Side-chain requirements of a minibinder against a thiol-disulfide isomerase

A protein surface rich in glutamine and charged residues poses a chemical problem: its polar groups are already well served by water, and a binder must compensate for any that it buries. The site considered here, on a thiol-disulfide isomerase from the FCB group of bacteria, mixes such groups with exposed aromatic rings on a largely helical face.

Target sequence: MVLFFSVSLLGCKSTSDNLSWKENLDEALKTAQLENKTVLVNFTGSDWCIWCKRLNEEVFSKPEFAEYAEKNLVLVKIDFPREKEQTQETKFYNQQLAAQYKIEGYPTIVLLRKDGSQLGVTGYQEGGATSYVQHLQSFK

Starting sequence of the 75-residue, three-helix binder: DEELYEDVKDPEDRELIRAMVREFREYLRRNGVKGAYEHALRLMRKYRVSPEKRETATDALLRLFLRFAEEARRQ

Here is the predicted structure of the unmutated complex.
Amino acid sequence: MVLFFSVSLLGCKSTSDNLSWKENLDEALKTAQLENKTVLVNFTGSDWCIWCKRLNEEVFSKPEFAEYAEKNLVLVKIDFPREKEQTQETKFYNQQLAAQYKIEGYPTIVLLRKDGSQLGVTGYQEGGATSYVQHLQSFK
Amino acid sequence: DEELYEDVKDPEDRELIRAMVREFREYLRRNGVKGAYEHALRLMRKYRVSPEKRETATDALLRLFLRFAEEARRQ
């Protein structure tokens, strides 16, 4: 008698579910040092910014980005919502980072080397996740 | 800077926040925006800000920070 163990998991979510967006840059930089990775800081307006939503849908939610990010990036989300509540401490922390990196629009993606130095600044790009990963790689 | 904490009614709280705002302004003048949040946390520890008063103190320091950052951006 042969038992075939058919595992039909919808678990392809595991690739996207493995991405962790930190909210603290110092923690991200420590992780990047330990894992020899680049830090991607996403300055975003999660509940109002149309181009931020498009970047998330077209790139950050895609498996091609997830595969690249798991190997190469530590991800940080710095959010500036208009409807969702934030503590005053989170607002202060995020505003301090926006001023430090001279953020003037959203989305703004800041790439940092593991030592905290700025590798590059970019934003929304058309062309989808594979093209965006190639775009991120050009900042070397 | 009295406008940054004009809603604070308790005279002891107001004096404590005024002192923190004064020190924080000096930090910003010397250091700019980098490390400002961590310094604000240090000030609240130094002045022993109670948990129930942290939001009020944080708000005053944040208002000062935003004014400073806007002025720096225009220069």

In the starting model, binder Phe24 (helix 1), Tyr37 and Ala40 (helix 2), and Leu62 and Phe65 (helix 3) surround target Phe92. On one side, binder helix 3 meets target Gln88 and Glu89; on the other, the loop preceding helix 2 reaches target Ala99 and Gln100. All structures and binding effects are computed estimates that await experimental confirmation.

Mutations always refer to the binder. Each mutant is compared with the parent sequence, meaning the best design up to that point.

(1) Tyr37Arg/Glu38Lys/Leu62Lys/Leu66Gln is predicted to weaken binding greatly. No reliable complex emerges. In the parent, Tyr37 lies across target Glu89, Phe92, Tyr93 and Gln96, while Leu62 and Leu66 meet target Phe92 and Gln95, respectively. Losing this nonpolar cover may outweigh any relief of the repulsion between binder Glu38 and target Asp26.

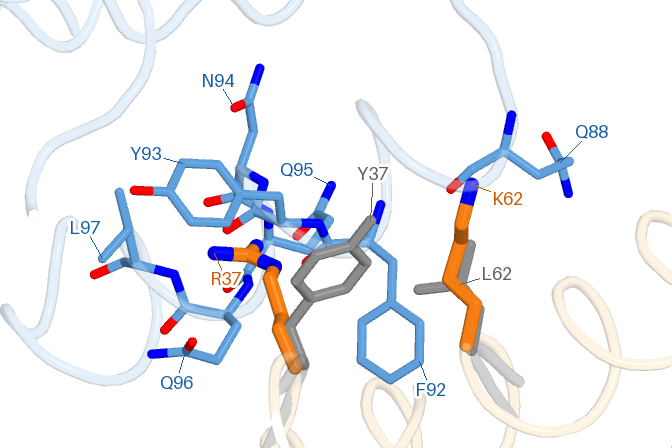
Tyr37Arg and Leu62Lys overlaid on the parent pose near target Phe92, Tyr93 and Gln96, with old side chains gray, new ones orange and target residues blue. These views use one predicted model apiece and draw its polar contacts as dashes; the text counts only contacts that most of the models share.

(2) Arg54Met/Phe65Ile is computed to be highly unfavorable, and its placement is uncertain. Methionine cannot reproduce the salt bridge from Arg54 in helix 3 to target Glu89. Isoleucine lacks the broad ring with which Phe65 spans target Phe92, Gln95, Gln96 and Ala99. Either loss could be responsible.

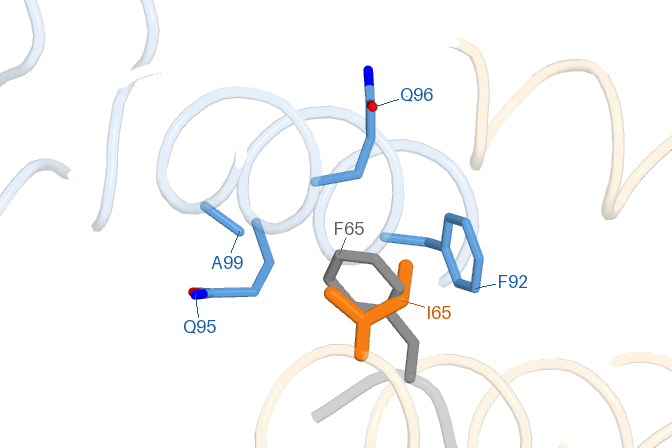
Phe65Ile beside target Phe92, Gln95, Gln96 and Ala99.

(3) Val33Thr/Ala36His/Leu62Trp/Phe65Tyr is expected to be a much weaker binder. It adopts a different pose, in which Trp62 meets target Trp51, His36 and Tyr65 hydrogen-bond to the backbone of target Tyr124 and Glu126, respectively, and Thr33 has no lasting partner. The enlarged side chains may fit poorly around target Phe92, and their new contacts apparently do not compensate.

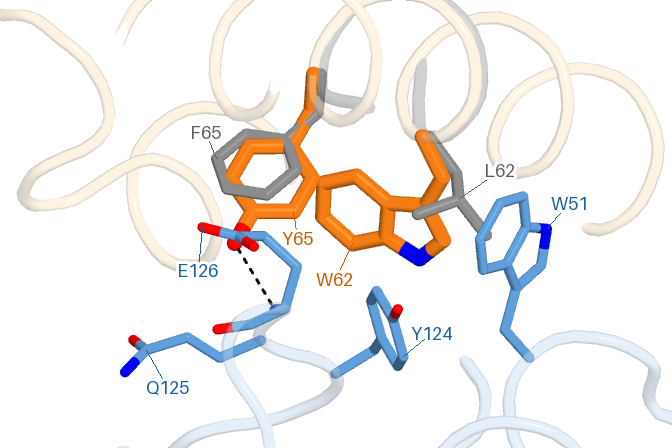
Phe65Tyr and Leu62Trp near target Trp51, Tyr124, Gln125 and Glu126, with the parent overlaid on the mutant's pose.

(4) With Val33Ile/Lys34His/Thr58Asn/Leu66Gln, predicted binding is sharply reduced. The model offers no dependable pose. The loop residue Val33 ordinarily rests against target Ala99 and Gln100, and Thr58 against target Gln88 and Glu89. Added bulk in the loop or polar amides on helix 3 could disturb this fit.

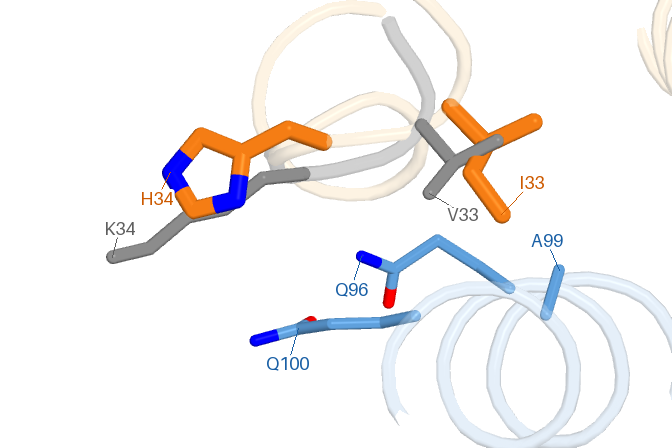
Val33Ile and Lys34His near target Gln96, Ala99 and Gln100.

(5) Phe24Met/Ala36Pro/Tyr37His/Ala69Leu is predicted to diminish binding severely, leaving the binding mode unresolved. Proline may distort the start of helix 2, where Ala36 grazes target Phe92 and Gln96. Histidine also offers a smaller, more polar ring than Tyr37.

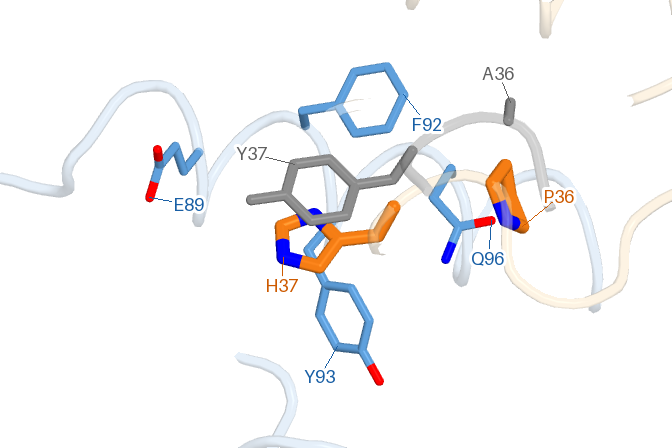
Tyr37His and Ala36Pro facing target Glu89, Phe92, Tyr93 and Gln96.

(6) For Ala36Leu/Leu62Gln, the computed effect is strongly unfavorable. No convincing arrangement is found. Leucine may crowd the space that Ala36 occupies beside target Phe92, while glutamine replaces a hydrophobic neighbor of that ring with an amide that is costly to bury.

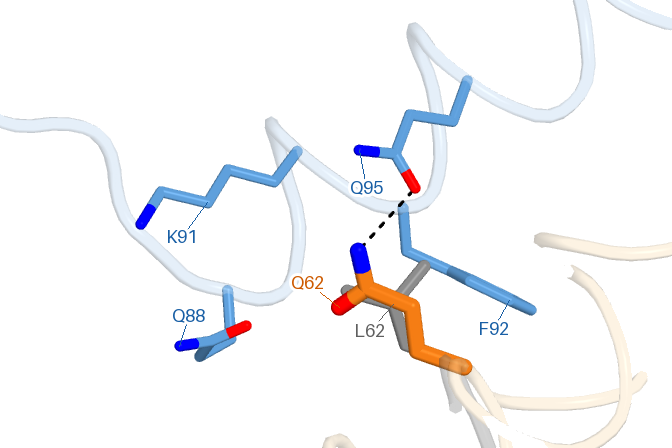
Leu62Gln among target Gln88, Lys91, Phe92 and Gln95.

(7) Val33Pro/Lys34Ile/Glu55Lys/Leu62Lys is predicted to weaken binding substantially. The binder cannot be placed with confidence. Proline constrains the loop, Glu55 no longer supplies its acidic side chain beside target Gln88, and Lys62 would bring a positive charge near target Lys91. The individual effects cannot be separated.

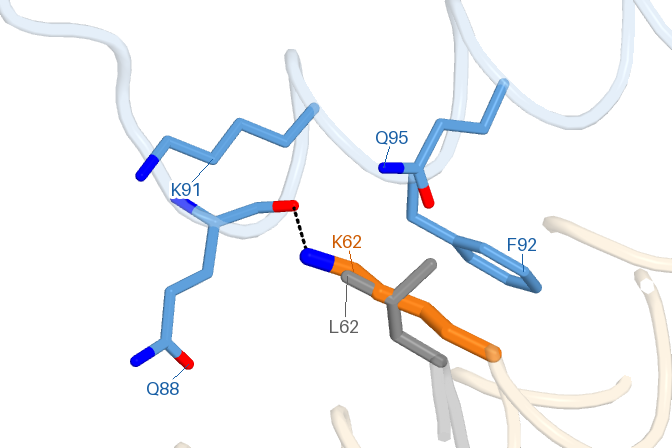
Leu62Lys near target Gln88, Lys91, Phe92 and Gln95.

(8) Phe24Met/Arg29Glu/Met44Leu/Leu64Ala leaves predicted binding essentially unchanged. Met24 preserves the contact with target Phe92, suggesting that a flexible hydrophobic chain can stand in for this ring. The other mutated positions lie off the interface. Small gains elsewhere, including a backbone hydrogen bond from binder Tyr37 to target Gln96, bring no clear advantage, and the parent sequence is retained.

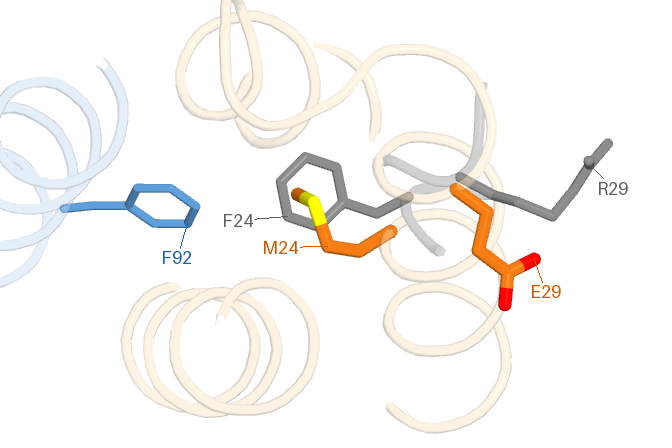
Phe24Met and Arg29Glu, shown with target Phe92.

(9) Tyr37Lys/Ala40Ile/Arg54His/Leu62Tyr is expected to be a far weaker binder, and it has no well-defined pose. The Tyr37 ring and the Arg54 salt bridge disappear together. Larger side chains at positions 40 and 62 may also overfill the space around target Phe92.

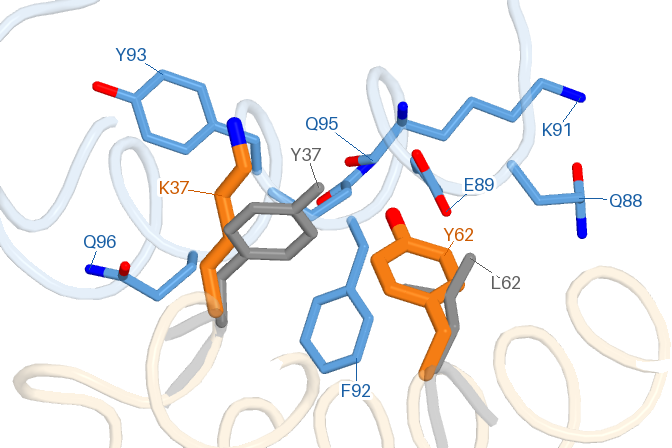
Leu62Tyr and Tyr37Lys overlaid on the parent pose around target Glu89, Lys91, Phe92 and Tyr93.

(10) Lys34Leu/Phe65Tyr is predicted to diminish binding markedly. No trustworthy complex results. Because Lys34 only brushes target Gln96 and Gln100, suspicion falls on the added hydroxyl at position 65, which may lack room or a hydrogen-bonding partner. An effect on the loop remains possible.

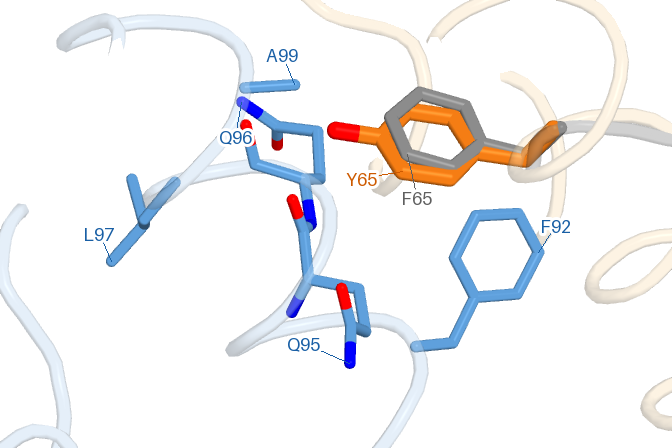
Phe65Tyr overlaid on the parent pose beside target Phe92, Gln95, Gln96 and Ala99.

(11) Predicted binding is greatly reduced by Ala36Val/Glu38Leu/Glu55Asp/Phe65Val. The pose is indeterminate. Valine is too short to cover the surface beneath Phe65, yet bulkier than Ala36, and is a poorer helix former than either. Removing the charge near target Asp26 does not rescue the combination.

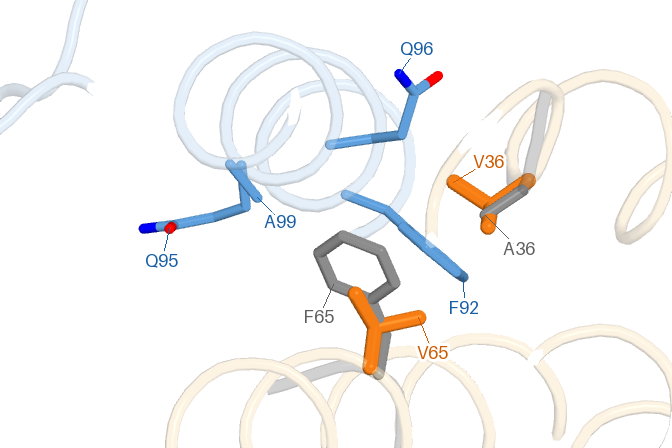
Phe65Val and Ala36Val overlaid on the parent pose near target Phe92, Gln95, Gln96 and Ala99.

(12) Thr58Val/Leu62Arg is predicted to strengthen binding. Val58 keeps the contacts with target Gln88 and Glu89, substituting a methyl for a hydroxyl. Arg62 still meets target Phe92, but also lies along target Lys91 and Gln95 and hydrogen-bonds to target Gln88 and Gln95. Binder Asp59 gives up its hydrogen bond to target Gln88 while remaining in contact. Arginine plausibly suits this position because its stem covers the ring while its guanidinium bridges the amides, a combination that lysine or glutamine would provide less well. Val58 may share the credit, and both mutations enter the parent sequence.

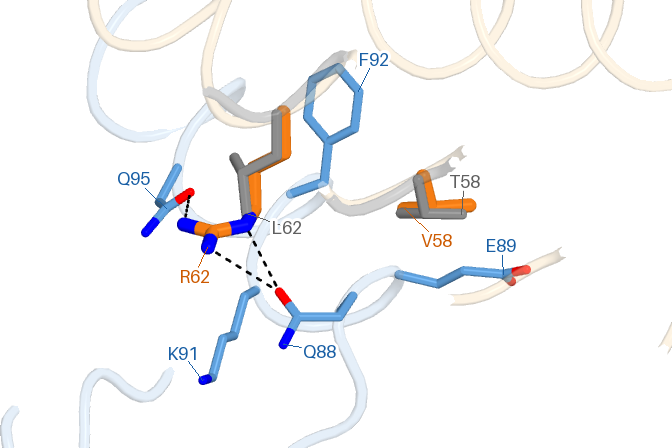
Leu62Arg and Thr58Val with target Gln88, Glu89, Lys91, Phe92 and Gln95.

(13) Ala19Arg/Lys34Arg/Met44Leu/Ala69Val is predicted to boost binding. Where Ala69 in helix 3 scarcely reaches target Ala99, Val69 sits against it, plausibly extending the hydrophobic patch beside binder Phe65. Arg34 only skims target Gln100, and Arg19 and Leu44 make no persistent target contact. Val69 is thus the likeliest contributor, although it is not tested alone. All four mutations are carried forward.

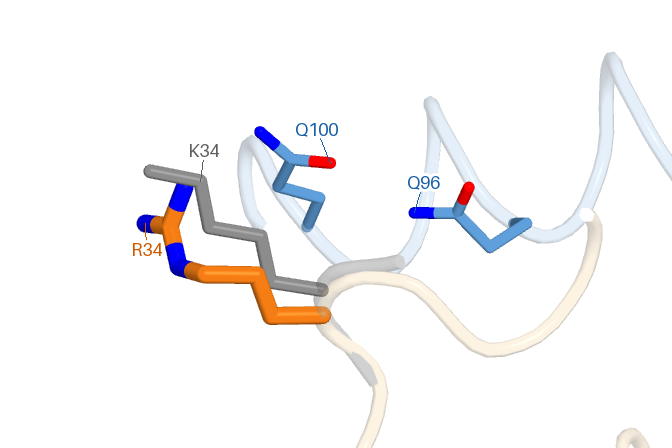
Lys34Arg near target Gln96 and Gln100.

(14) Leu16Met/Glu26Arg is computed to be roughly neutral. Neither of these helix 1 positions engages the target before or after mutation, which probably explains why even a charge reversal is tolerated. The parent sequence stands.

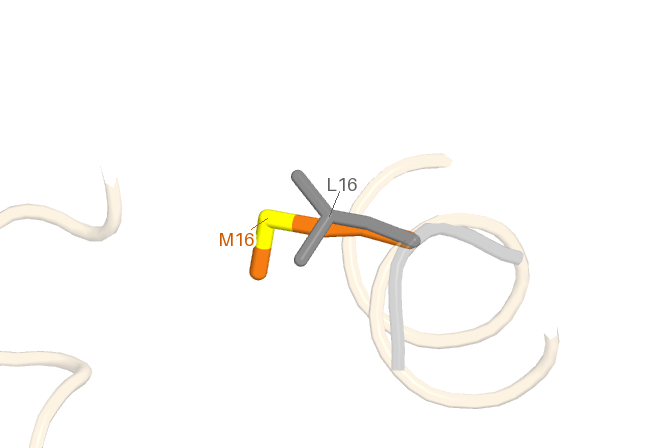
Leu16Met, with no target residue close enough to be drawn.

(15) With Glu3Arg/Tyr5Phe, predicted binding is about the same. Both residues belong to the amino-terminal loop and make no sustained target contact in either form. Neither mutation is kept.

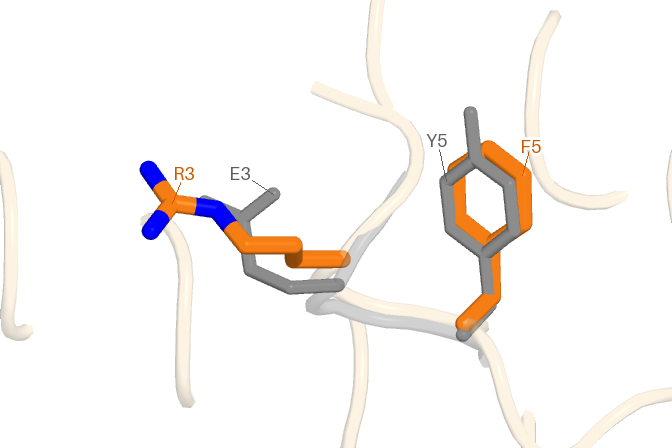
Glu3Arg and Tyr5Phe, with no target residue nearby.

(16) Val33Thr/Phe65Leu/Leu66Lys/Val69Ile is computed to be very unfavorable, and no credible pose remains. Together, the parent residues cover target Phe92, Gln95, Gln96, Ala99 and Gln100. Threonine and lysine make that cover more polar, while leucine and isoleucine retain hydrophobicity but alter its shape.

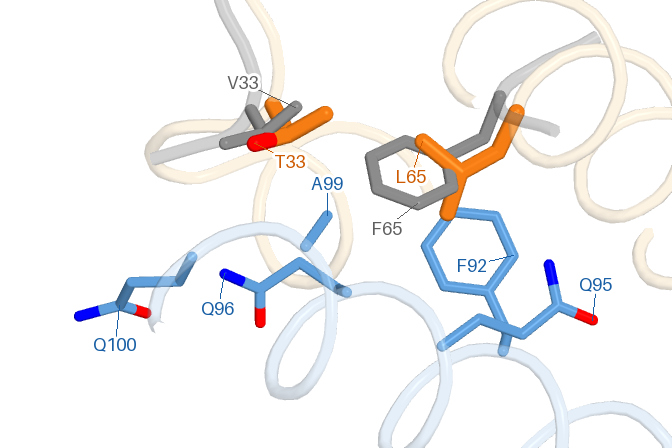
Phe65Leu and Val33Thr beside target Phe92, Gln95, Gln96, Ala99 and Gln100.

(17) Glu26Arg/Leu64Asn has no appreciable effect on predicted binding. Both positions stay clear of the target. Binder Tyr37 gains a backbone hydrogen bond to target Gln96, while binder Arg54 loses some close packing with target Glu89. The parent sequence is again retained.

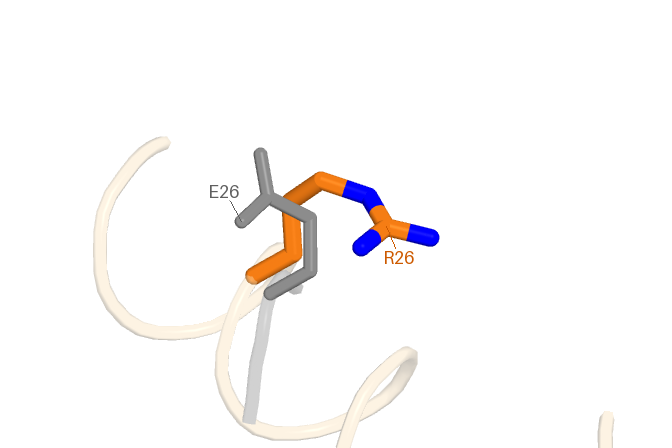
Glu26Arg in the binder, with no target residue in range.

(18) Val33Arg/Ala36Gly/Phe65Tyr/Arg73Lys is expected to be a considerably weaker binder. Its position on the target is unresolved. Arginine puts a long, charged chain where valine meets target Ala99, and glycine may loosen helix 2. Tyr65 is again part of an unfavorable combination, whereas position 73 has no stable target contact in the parent.

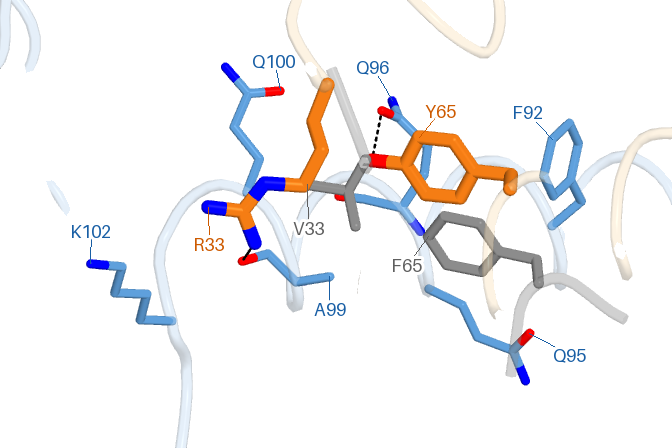
Phe65Tyr and Val33Arg near target Phe92, Ala99, Gln100 and Lys102.

(19) Tyr37Arg/Asp59Glu/Arg62Ile/Phe65Asn is predicted to weaken binding drastically. No reliable pose is obtained. The mutant discards the rings of Tyr37 and Phe65, the hydrogen bond that Tyr37 makes to target Glu89 in this parent, and those from Arg62 to target Gln88 and Gln95. These losses presumably outweigh removing the like charge beside target Lys91.

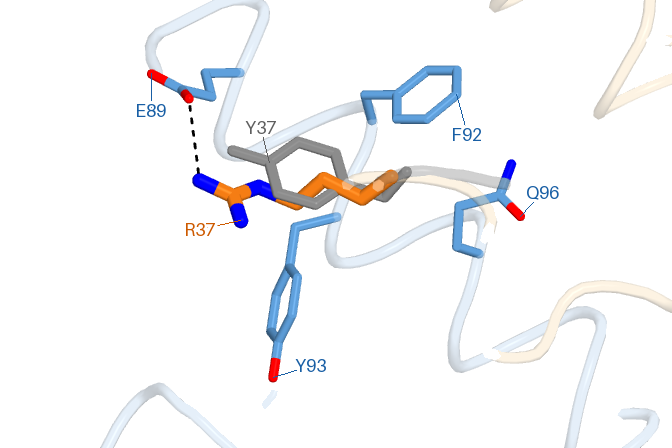
Tyr37Arg opposite target Glu89, Phe92, Tyr93 and Gln96.

The best design overall is mutant 13, which carries Ala19Arg/Lys34Arg/Met44Leu/Thr58Val/Leu62Arg/Ala69Val. Its interface is modelled with confidence, and it is expected to be a stronger binder than the starting design.

Final sequence: DEELYEDVKDPEDRELIRRMVREFREYLRRNGVRGAYEHALRLLRKYRVSPEKRETAVDALRRLFLRFVEEARRQ

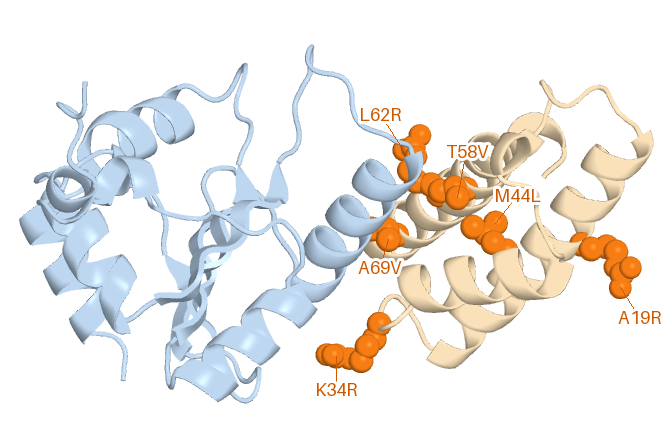
The final complex, with the target pale blue, the binder pale orange and side chains that differ from the start shown as orange spheres.

For this target, the predictions favor a close-fitting enclosure of its Phe92, bordered by polar partners. Binder Tyr37 and Phe65 supply the broad aromatic surfaces, and every mutant that replaces either is computed to be much less favorable, although always in company with other mutations. Binder positions 36 and 40 appear best left as alanine, while position 24 accepts phenylalanine or methionine. At the polar border, the models favor binder Arg62 bridging target Gln88 and Gln95, Arg54 pairing with target Glu89, and Glu55 hydrogen-bonding to the backbone of target Gln88. Compact hydrophobic residues complete the binder's face: Val58 against target Gln88 and Glu89, Leu66 against target Gln95, and Val33 and Val69 at target Ala99.

The predictions argue against removing or hydroxylating the Phe65 ring, replacing Tyr37 with a basic residue, crowding target Phe92, or making binder positions 33 and 66 polar. Like charges near target Asp26 and Lys91 persist in the best model and appear tolerable, so relieving them is not expected to justify sacrificing the central contacts.